The target is the ribonuclease VapC from Halobacteria.

Target sequence: MKVLDANFLIDYLKGDEAVKEFYEANGDESEQWVVPVPAYAEVLVGEGNLPAGDVEGARADLAWTEKHAVDEHTAVLAGEIADEIGPEGPFLDGVDAIVAAVGRELDAPVVSTDGDLTHDETKKVVDTEDYRN

Starting minibinder sequence: QSLEEILRIIAEFESGDFDDFEEDRKLFRKLILELEDNADEMSEEEKEEVFDVLRKILDAMEKLAEESGDDEEKKMVEKFRFMLRGLIKR

This is the structural model for those sequences.
Amino acid sequence: MKVLDANFLIDYLKGDEAVKEFYEANGDESEQWVVPVPAYAEVLVGEGNLPAGDVEGARADLAWTEKHAVDEHTAVLAGEIADEIGPEGPFLDGVDAIVAAVGRELDAPVVSTDGDLTHDETKKVVDTEDYRN
Amino acid sequence: QSLEEILRIIAEFESGDFDDFEEDRKLFRKLILELEDNADEMSEEEKEEVFDVLRKILDAMEKLAEESGDDEEKKMVEKFRFMLRGLIKR
């Protein structure tokens, strides 16, 4: 099981070679691909904001992902993770913190190339896999 | 939008000369969206019928990509095979 962030999904939709290499290497028949609903919303809103964007096309192209609903428990986990990173680490934004919280809730790595989620101090607290390394 | 609409599209696909990779791609996406919008109201048997149709469309796309030798079409077929496998497993 792996938890995907918004940037992974955006790069997937663009046909990014690093994303392709990652899912070909890690996407056997037993792998589960999970997307937190806020990260999914960020991707769809991005499509909706673009004049040439295609929200329905993005929904179709991402239908292989399992969407994970966020609740109050997830929000508490997001706050705890941000606190655990501490003052030497990055300032996680709300969606990044929620993605990390879903990773902890599911006991699954977060797949991201985001500088804050892949930061050395964040990696002490959250299991993260960078698809560009 | 319902299973009946999906079956009507399949009948048109099977009876017509869908020799256009882009039209098959559009059909594949449309059926995925119909499945997503109606999945909670569908039996497992009805979902399996849709998966069989998605496989048929993808087989047609693969044949067209092989005939054209277009590398971008082949890459898209590989991507759509991955997507369908993930969708069935959900």
């Amino acid at each position: 099981m792996k938890v995907l962030d918004a940037n992974f999904l955006i790069d997937y939709l663009k046909g990014d070679e690093a994303v392709k290499e990652f899912y070909e290497a890690n996407g056997d028949e037993s792998e589960q691909w999970v997307v937190p609903v806020p990260a999914y919303a960020e991707v769809l809103v991005g499509e909706g904001n673009l004049p040439a964007g295609d929200v329905e096309g993005a929904r179709a192209d991402l239908a292989w992902t399992e969407k994970h609903a966020v609740d109050e428990h997830t929000a508490v986990l997001a706050g705890e993770i941000a606190d655990e990173i501490g003052p030497e680490g990055p300032f996680l934004d709300g969606v990044d913190a929620i993605v990390a919280a879903v990773g902890r809730e599911l006991d699954a790595p977060v797949v991201s190339t985001d500088g804050d989620l892949t930061h050395d101090e964040t990696k002490k607290v959250v299991d993260t896999e960078d698809y560009r390394n | 939008q319902s299973l009946e609409e999906i079956l009507r599209i399949i009948a048109e696909f099977e009876s017509g000369d869908f020799d256009d990779f882009e039209e098959d791609r559009k059909l594949f996406r449309k059926l995925i969206l119909e499945l997503e919008d109606n999945a909670d109201e569908m039996s497992e048997e009805e979902k399996e019928e849709v998966f069989d149709v998605l496989r048929k469309i993808l087989d047609a796309m693969e044949k067209l990509a092989e005939e054209s030798g277009d590398d971008e079409e082949k890459k898209m077929v590989e991507k759509f095979r991955f997507m369908l496998r993930g969708l069935i497993k959900r």

All structures and changes in binding described here are predictions from a computational model, not experimental observations.

## Candidate 1: G86I

With G86I, in binder helix 4, predicted affinity is much higher. Gly86 only grazes the target's Trp64, whereas isoleucine packs against both Trp64 and Glu29. A branched hydrocarbon side chain probably fills space that glycine leaves empty, and it may also steady the helix. Elsewhere, binder Glu36 gains a salt bridge to target Arg59, and binder Lys79 a hydrogen bond to the backbone of target Leu13. This candidate becomes the parent.

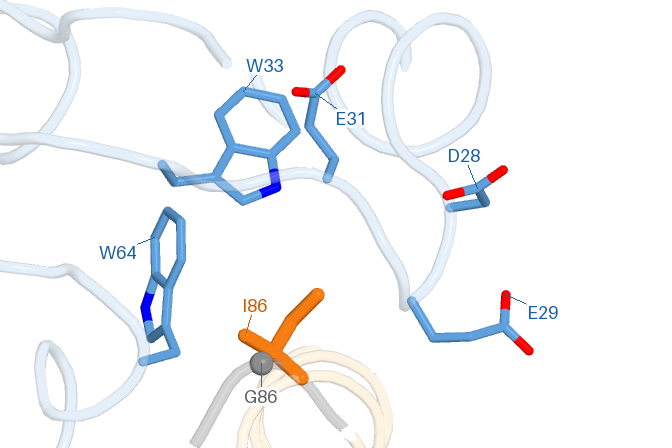
G86I near target Glu29, Trp33 and Trp64, with the old side chain in gray, the new one in orange and target residues in blue. Each close-up shows one of several predicted models, with close polar atoms joined by dashes; the text goes by what most predictions agree on, which may be fewer bonds.

## Candidate 2: I86N, L87W, K89R, R90M

The combination of I86N, L87W, K89R and R90M underperforms badly in silico. Polar Asn86 makes only glancing contacts where isoleucine packs on target Glu29 and Trp64. Arg89 and Met90 find no lasting partner, giving up contacts with target Glu29, Trp64 and Glu66. Trp87 does pack on target Ala63 and Trp64 and hydrogen-bonds to the Ala63 backbone, but the losses apparently outweigh this. The parent is kept.

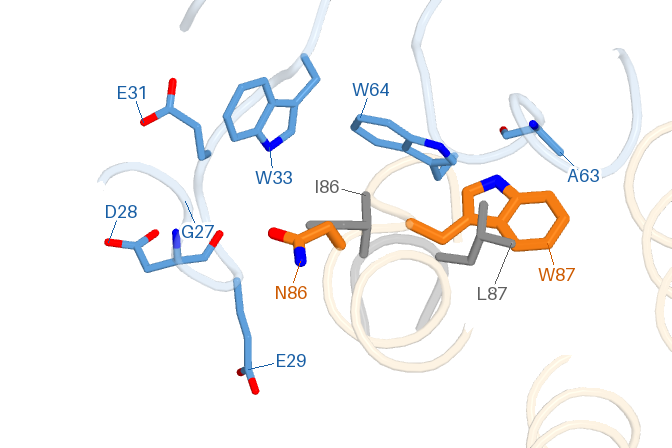
I86N and L87W beside target Glu29, Trp33, Ala63 and Trp64.

## Candidate 3: M83L

M83L, in helix 4, is predicted to be harmful. Met83 packs on target Asp61, Ala63 and Trp64, and the shorter, branched leucine reaches only Asp61 and Trp64. Salt bridges from binder Glu36 to target Arg59 and from binder Lys75 to target Glu17 also disappear. Methionine's flexibility may suit this pose better, and it stays in the parent.

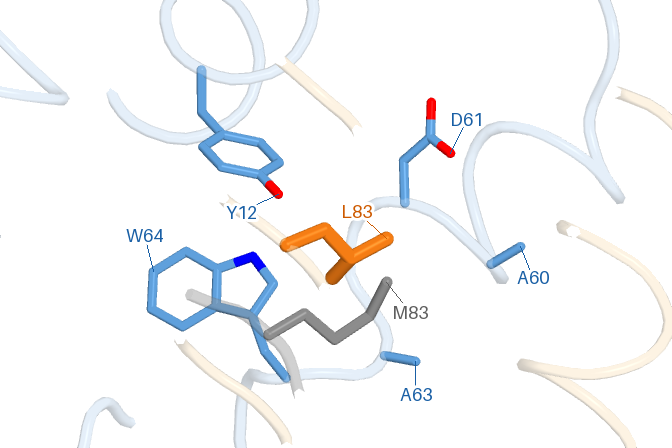
M83L among target Asp61, Ala63 and Trp64.

## Candidate 4: R55Q

R55Q leaves predicted affinity essentially unchanged. This position in binder helix 3 has no stable contact with the target as either arginine or glutamine, which probably explains why the charge is dispensable. The mutation is not carried forward.

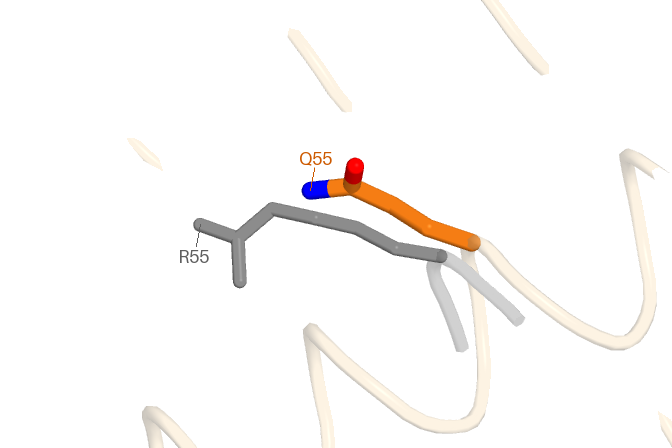
R55Q, with no target residue near enough to be drawn.

## Candidate 5: L33K, F82A, R85L, R90Y

Carrying L33K, F82A, R85L and R90Y, the binder is far less likely to bind, by the model, and has no reliable pose. In the parent, Leu33 of helix 2 packs on target Glu56, Arg59 and Ala60, while Phe82 of helix 4 lies against target Tyr12, Tyr23, Trp33 and Trp64. Charging the first and truncating the second plausibly weakens two hydrophobic anchors at once, though the changes at 85 and 90 may contribute. The parent stands.

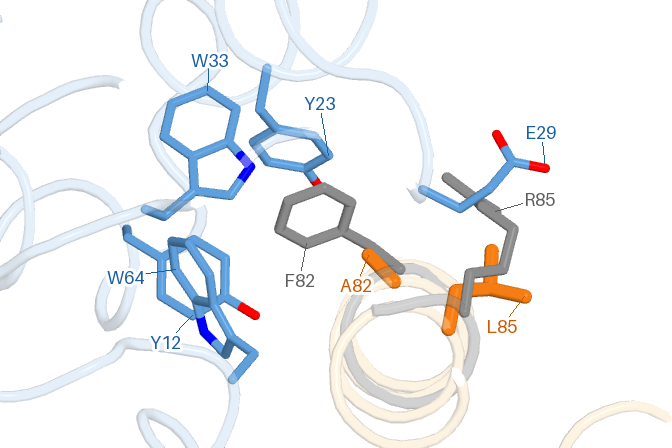
F82A and R85L laid onto the parent's pose, near target Tyr12, Tyr23, Glu29 and Trp64.

## Candidate 6: E36A, M83L, R85M, R90Q

Together, E36A, M83L, R85M and R90Q outperform the parent in silico. The pose shifts. Arg85 barely reaches target Glu29, but Met85 packs on target Tyr23, as binder Ile86 now does too. Binder Lys79 and Phe82 add packing on target Leu13 and Lys20, respectively. Gln90 preserves the hydrogen bond to the target's Trp64 backbone, and Leu83 packs on Trp64 alone.

Ala36 gives up salt bridges to target Arg59 and Lys67, and those from binder Lys75, Asp37 and Glu78 vanish as well. The new nonpolar packing seems to more than compensate, although no single mutation can be credited. M83L is unfavorable alone, so its effect may depend on its neighbors or be masked by them. All four mutations pass into the new parent.

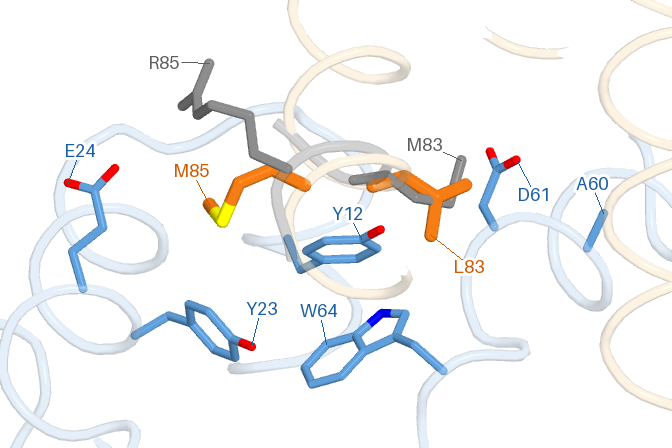
M83L and R85M near target Tyr23, Asp61 and Trp64, with the old binder laid onto the new pose.

## Candidate 7: I32V

I32V, in helix 2, is predicted to be harmless. Ile32 packs on target Ala60, while valine, one carbon smaller, just brushes Ala60 and Ala63. Binder Lys79 also stops packing on target Leu13. Neither contact appears essential, but with nothing gained, the parent keeps isoleucine.

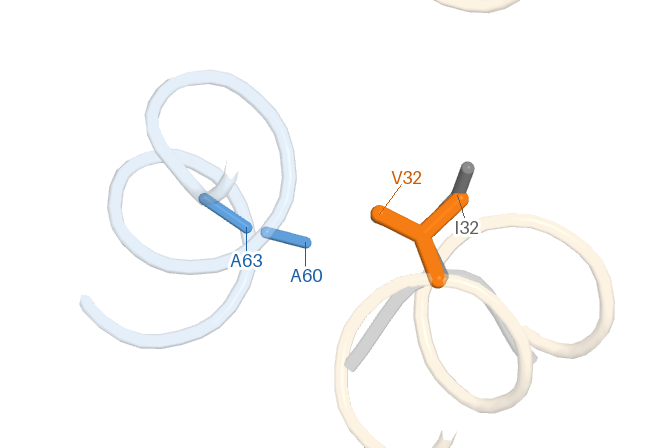
I32V facing target Ala60 and Ala63.

## Candidate 8: I32P, F82I, L87V, Q90N

The candidate with I32P, F82I, L87V and Q90N is markedly inferior by the score. The model cannot place it with confidence, so any explanation rests on the parent's contacts. Proline probably distorts helix 2 opposite target Ala60, and Ile82 lacks the ring that packs on target Tyr12, Lys20 and Tyr23. Val87 and Asn90 shorten two side chains that engage target Trp64. None of these mutations is retained.

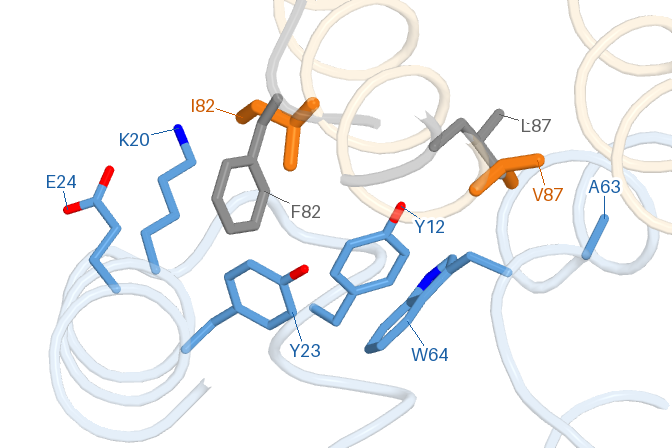
F82I and L87V laid onto the parent's pose, near target Tyr12, Lys20, Tyr23 and Trp64.

## Candidate 9: L87R

Predicted affinity is much lower with L87R, in helix 4. Like leucine, arginine packs on target Trp64, and it adds a hydrogen bond to the backbone of target Ala63. However, the pose moves: binder Phe82 loses its packing on target Tyr12 and Lys20, and binder Lys79 its packing on target Leu13. Salt bridges return between binder Asp37 and target Arg59 and between binder Glu78 and target Lys20. These polar gains seem a poor exchange for the displaced packing, and Leu87 stays.

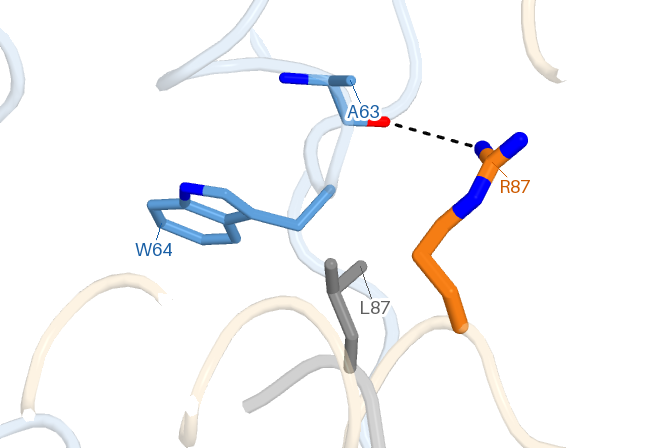
L87R beside target Ala63 and Trp64.

## Candidate 10: K79R, F82L, L83Q, Q90A

As a set, K79R, F82L, L83Q and Q90A are predicted to be very harmful. Arg79 moves from target Leu13 to Tyr12 and Gly15, hydrogen-bonding to Tyr12. Gln83 packs on target Asp61 and Trp64 and hydrogen-bonds to the Ala63 backbone. Against these gains, Leu82 holds target Tyr23 but not Tyr12 or Lys20, and Ala90 loses the bond to the target's Trp64 backbone. Weaker packing at 82 echoes candidate 9 and is a plausible cause, though it is not isolated. The parent is unchanged.

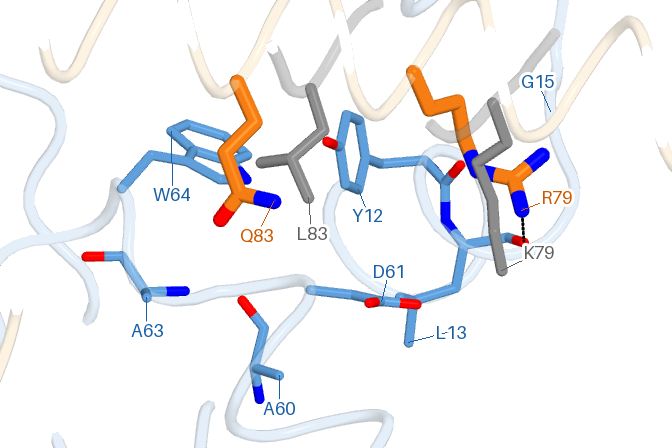
L83Q and K79R near target Tyr12, Leu13, Gly15, Asp61, Ala63 and Trp64.

## Candidate 11: L33D

L33D makes the binder much less likely to bind, by the model. No dependable pose remains. Leu33 lies against target Glu56, Arg59 and Ala60, a helical surface whose charged residues also offer nonpolar stems. Aspartate probably cannot cover this patch, and it brings a negative charge near Glu56. Lysine here is also part of an unfavorable set in candidate 5, consistent with a need for a hydrophobic side chain. The parent retains leucine.

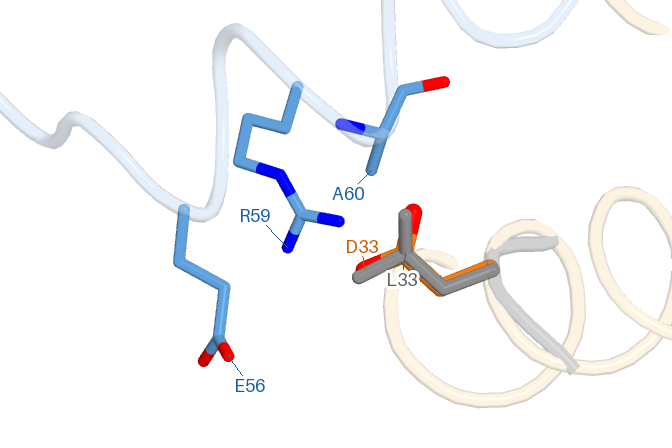
L33D laid onto the parent's pose, opposite target Glu56, Arg59 and Ala60.

## Candidate 12: R29Y, I32L, I86A, K89S

Combining R29Y, I32L, I86A and K89S gives a candidate that is far inferior by the score, with an uncertain pose. In the parent, Arg29 of helix 2 forms salt bridges with target Asp54 and Asp61 and packs on Gly57 and Ala60. Neutral tyrosine cannot replace that charge pairing. Ala86 also removes most of a side chain that packs on target Tyr23 and Trp64. Either loss could matter, as could the changes at 32 and 89, and the set is dropped.

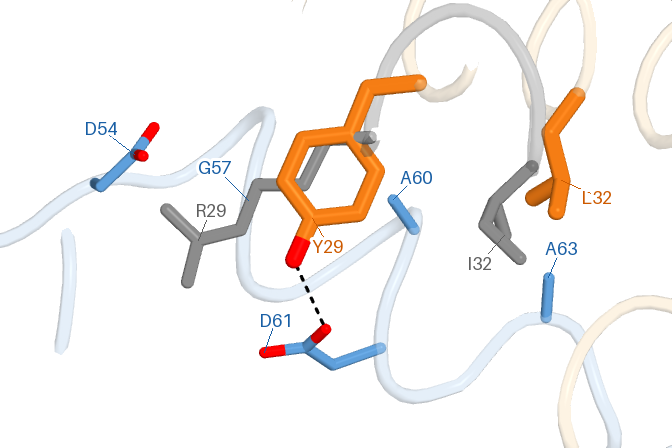
R29Y and I32L near target Asp54, Gly57, Ala60 and Asp61.

## Candidate 13: K79F

K79F, in helix 4, performs on a par with the parent in silico. Lysine packs on target Leu13 and hydrogen-bonds to its backbone. Phenylalanine forfeits that bond but packs on target Tyr12, Leu13 and Asp61, while binder Leu83 loses its packing on target Trp64. Gains and losses appear to cancel, and Lys79 remains.

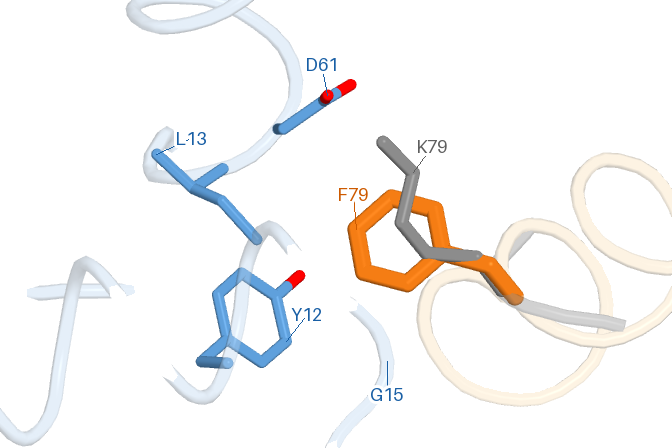
K79F among target Tyr12, Leu13, Gly15 and Asp61.

## Candidate 14: R29L, I32V, F82L, L87H

With R29L, I32V, F82L and L87H, predicted affinity is far lower. The model finds no convincing placement. Leu29 cannot pair with target Asp54 and Asp61, Leu82 lacks the ring that spans target Tyr12 and Tyr23, and His87 brings a more polar group to the position beside target Trp64. Because I32V alone is tolerated, these three are the likelier causes. The parent is kept.

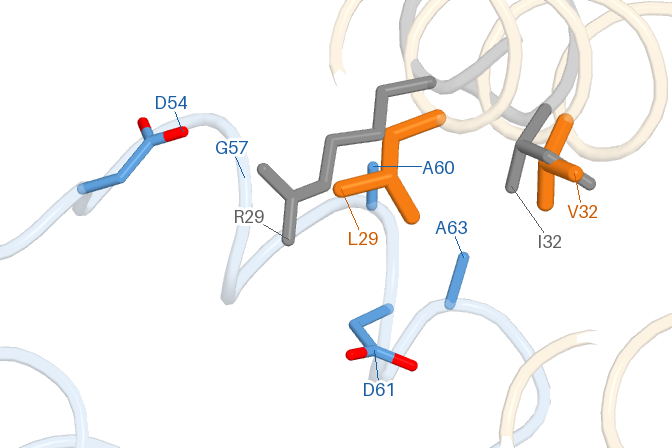
R29L and I32V near target Asp54, Ala60, Asp61 and Ala63.

## Candidate 15: A39K

By the model, A39K leaves the binder about as likely to bind as before. Neither alanine nor lysine at this helix 2 position keeps up a contact with the target, so the added charge appears to have no partner there. Binder Lys79 loses its packing on target Leu13 without evident cost. The mutation is not adopted.

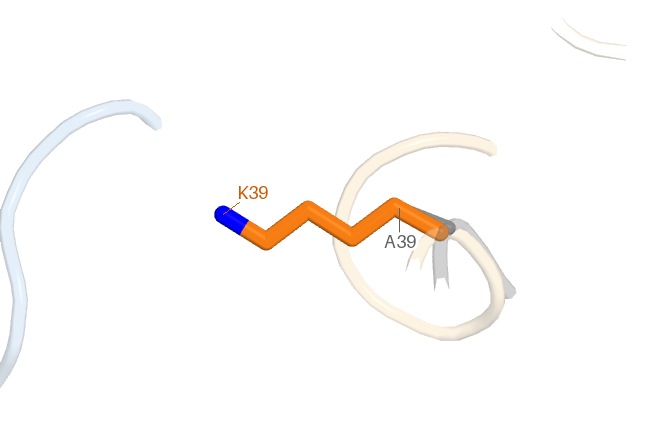
A39K, with no target residue within drawing distance.

## Candidate 16: S15N

S15N is predicted to be neutral. Both small polar side chains, in binder helix 1, lack any persistent target contact. Packing between binder Lys79 and target Leu13 again lapses, which the position of the mutation does not explain. The parent keeps serine.

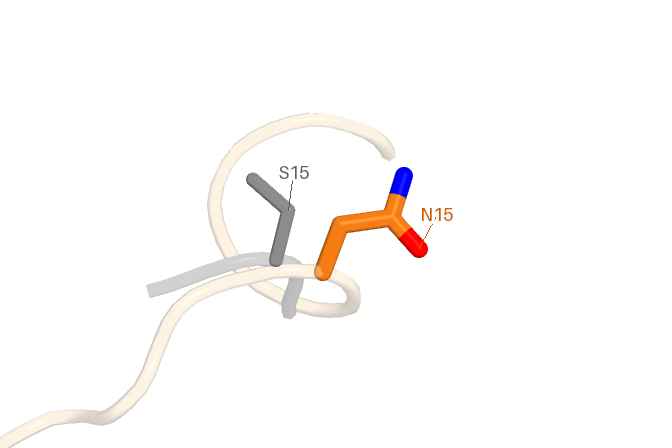
S15N, with no target residue close enough to appear.

## Resulting design and target preferences

Candidate 6 is the best design overall. It carries E36A, M83L, R85M, G86I and R90Q, has a confidently modelled interface, and far outperforms the starting binder in silico.

Final sequence: QSLEEILRIIAEFESGDFDDFEEDRKLFRKLILELADNADEMSEEEKEEVFDVLRKILDAMEKLAEESGDDEEKKMVEKFRFLLMILIKQ

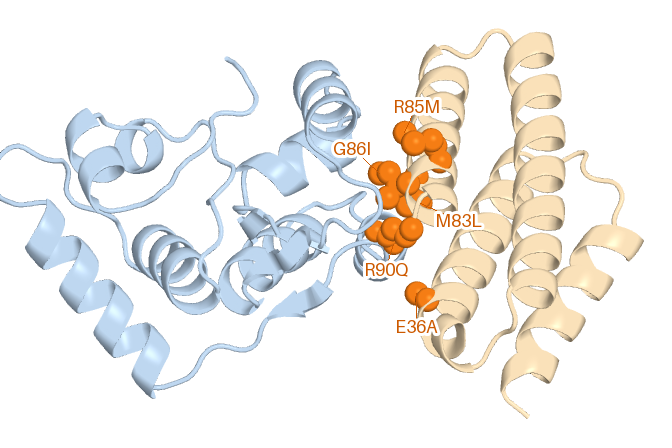
The final complex, with the target in pale blue, the binder in pale orange and side chains that differ from the start as orange spheres.

The predictions favor hydrophobic packing from binder helix 4 across the target's aromatic residues. Phe82 covers target Tyr12, Lys20 and Tyr23, Met85 and Ile86 meet Tyr23, and Leu83, Ile86 and Leu87 gather on Trp64. Single mutations support isoleucine over glycine at 86 and leucine over arginine at 87. Every candidate lacking the ring at 82 fares much worse, though each has other mutations. Just past the helix, the model favors designs in which residue 90 hydrogen-bonds to the target's Trp64 backbone, as glutamine and arginine do.

On binder helix 2, the predictions favor leucine at 33, against target Glu56, Arg59 and Ala60. They also favor arginine at 29, between target Asp54 and Asp61, although it is only ever replaced alongside other residues. Binder position 32 accepts isoleucine or valine, position 79 accepts lysine or phenylalanine, and the changes tried at 15, 39 and 55 make little difference.

The changes to avoid, by the model, are a charge at binder position 33 or 87 and, less certainly, smaller side chains at 82 or 86, loss of the charge at 29 and proline in helix 2. Extra salt bridges and hydrogen bonds are not favored when they come at the expense of packing on the target's aromatic surface.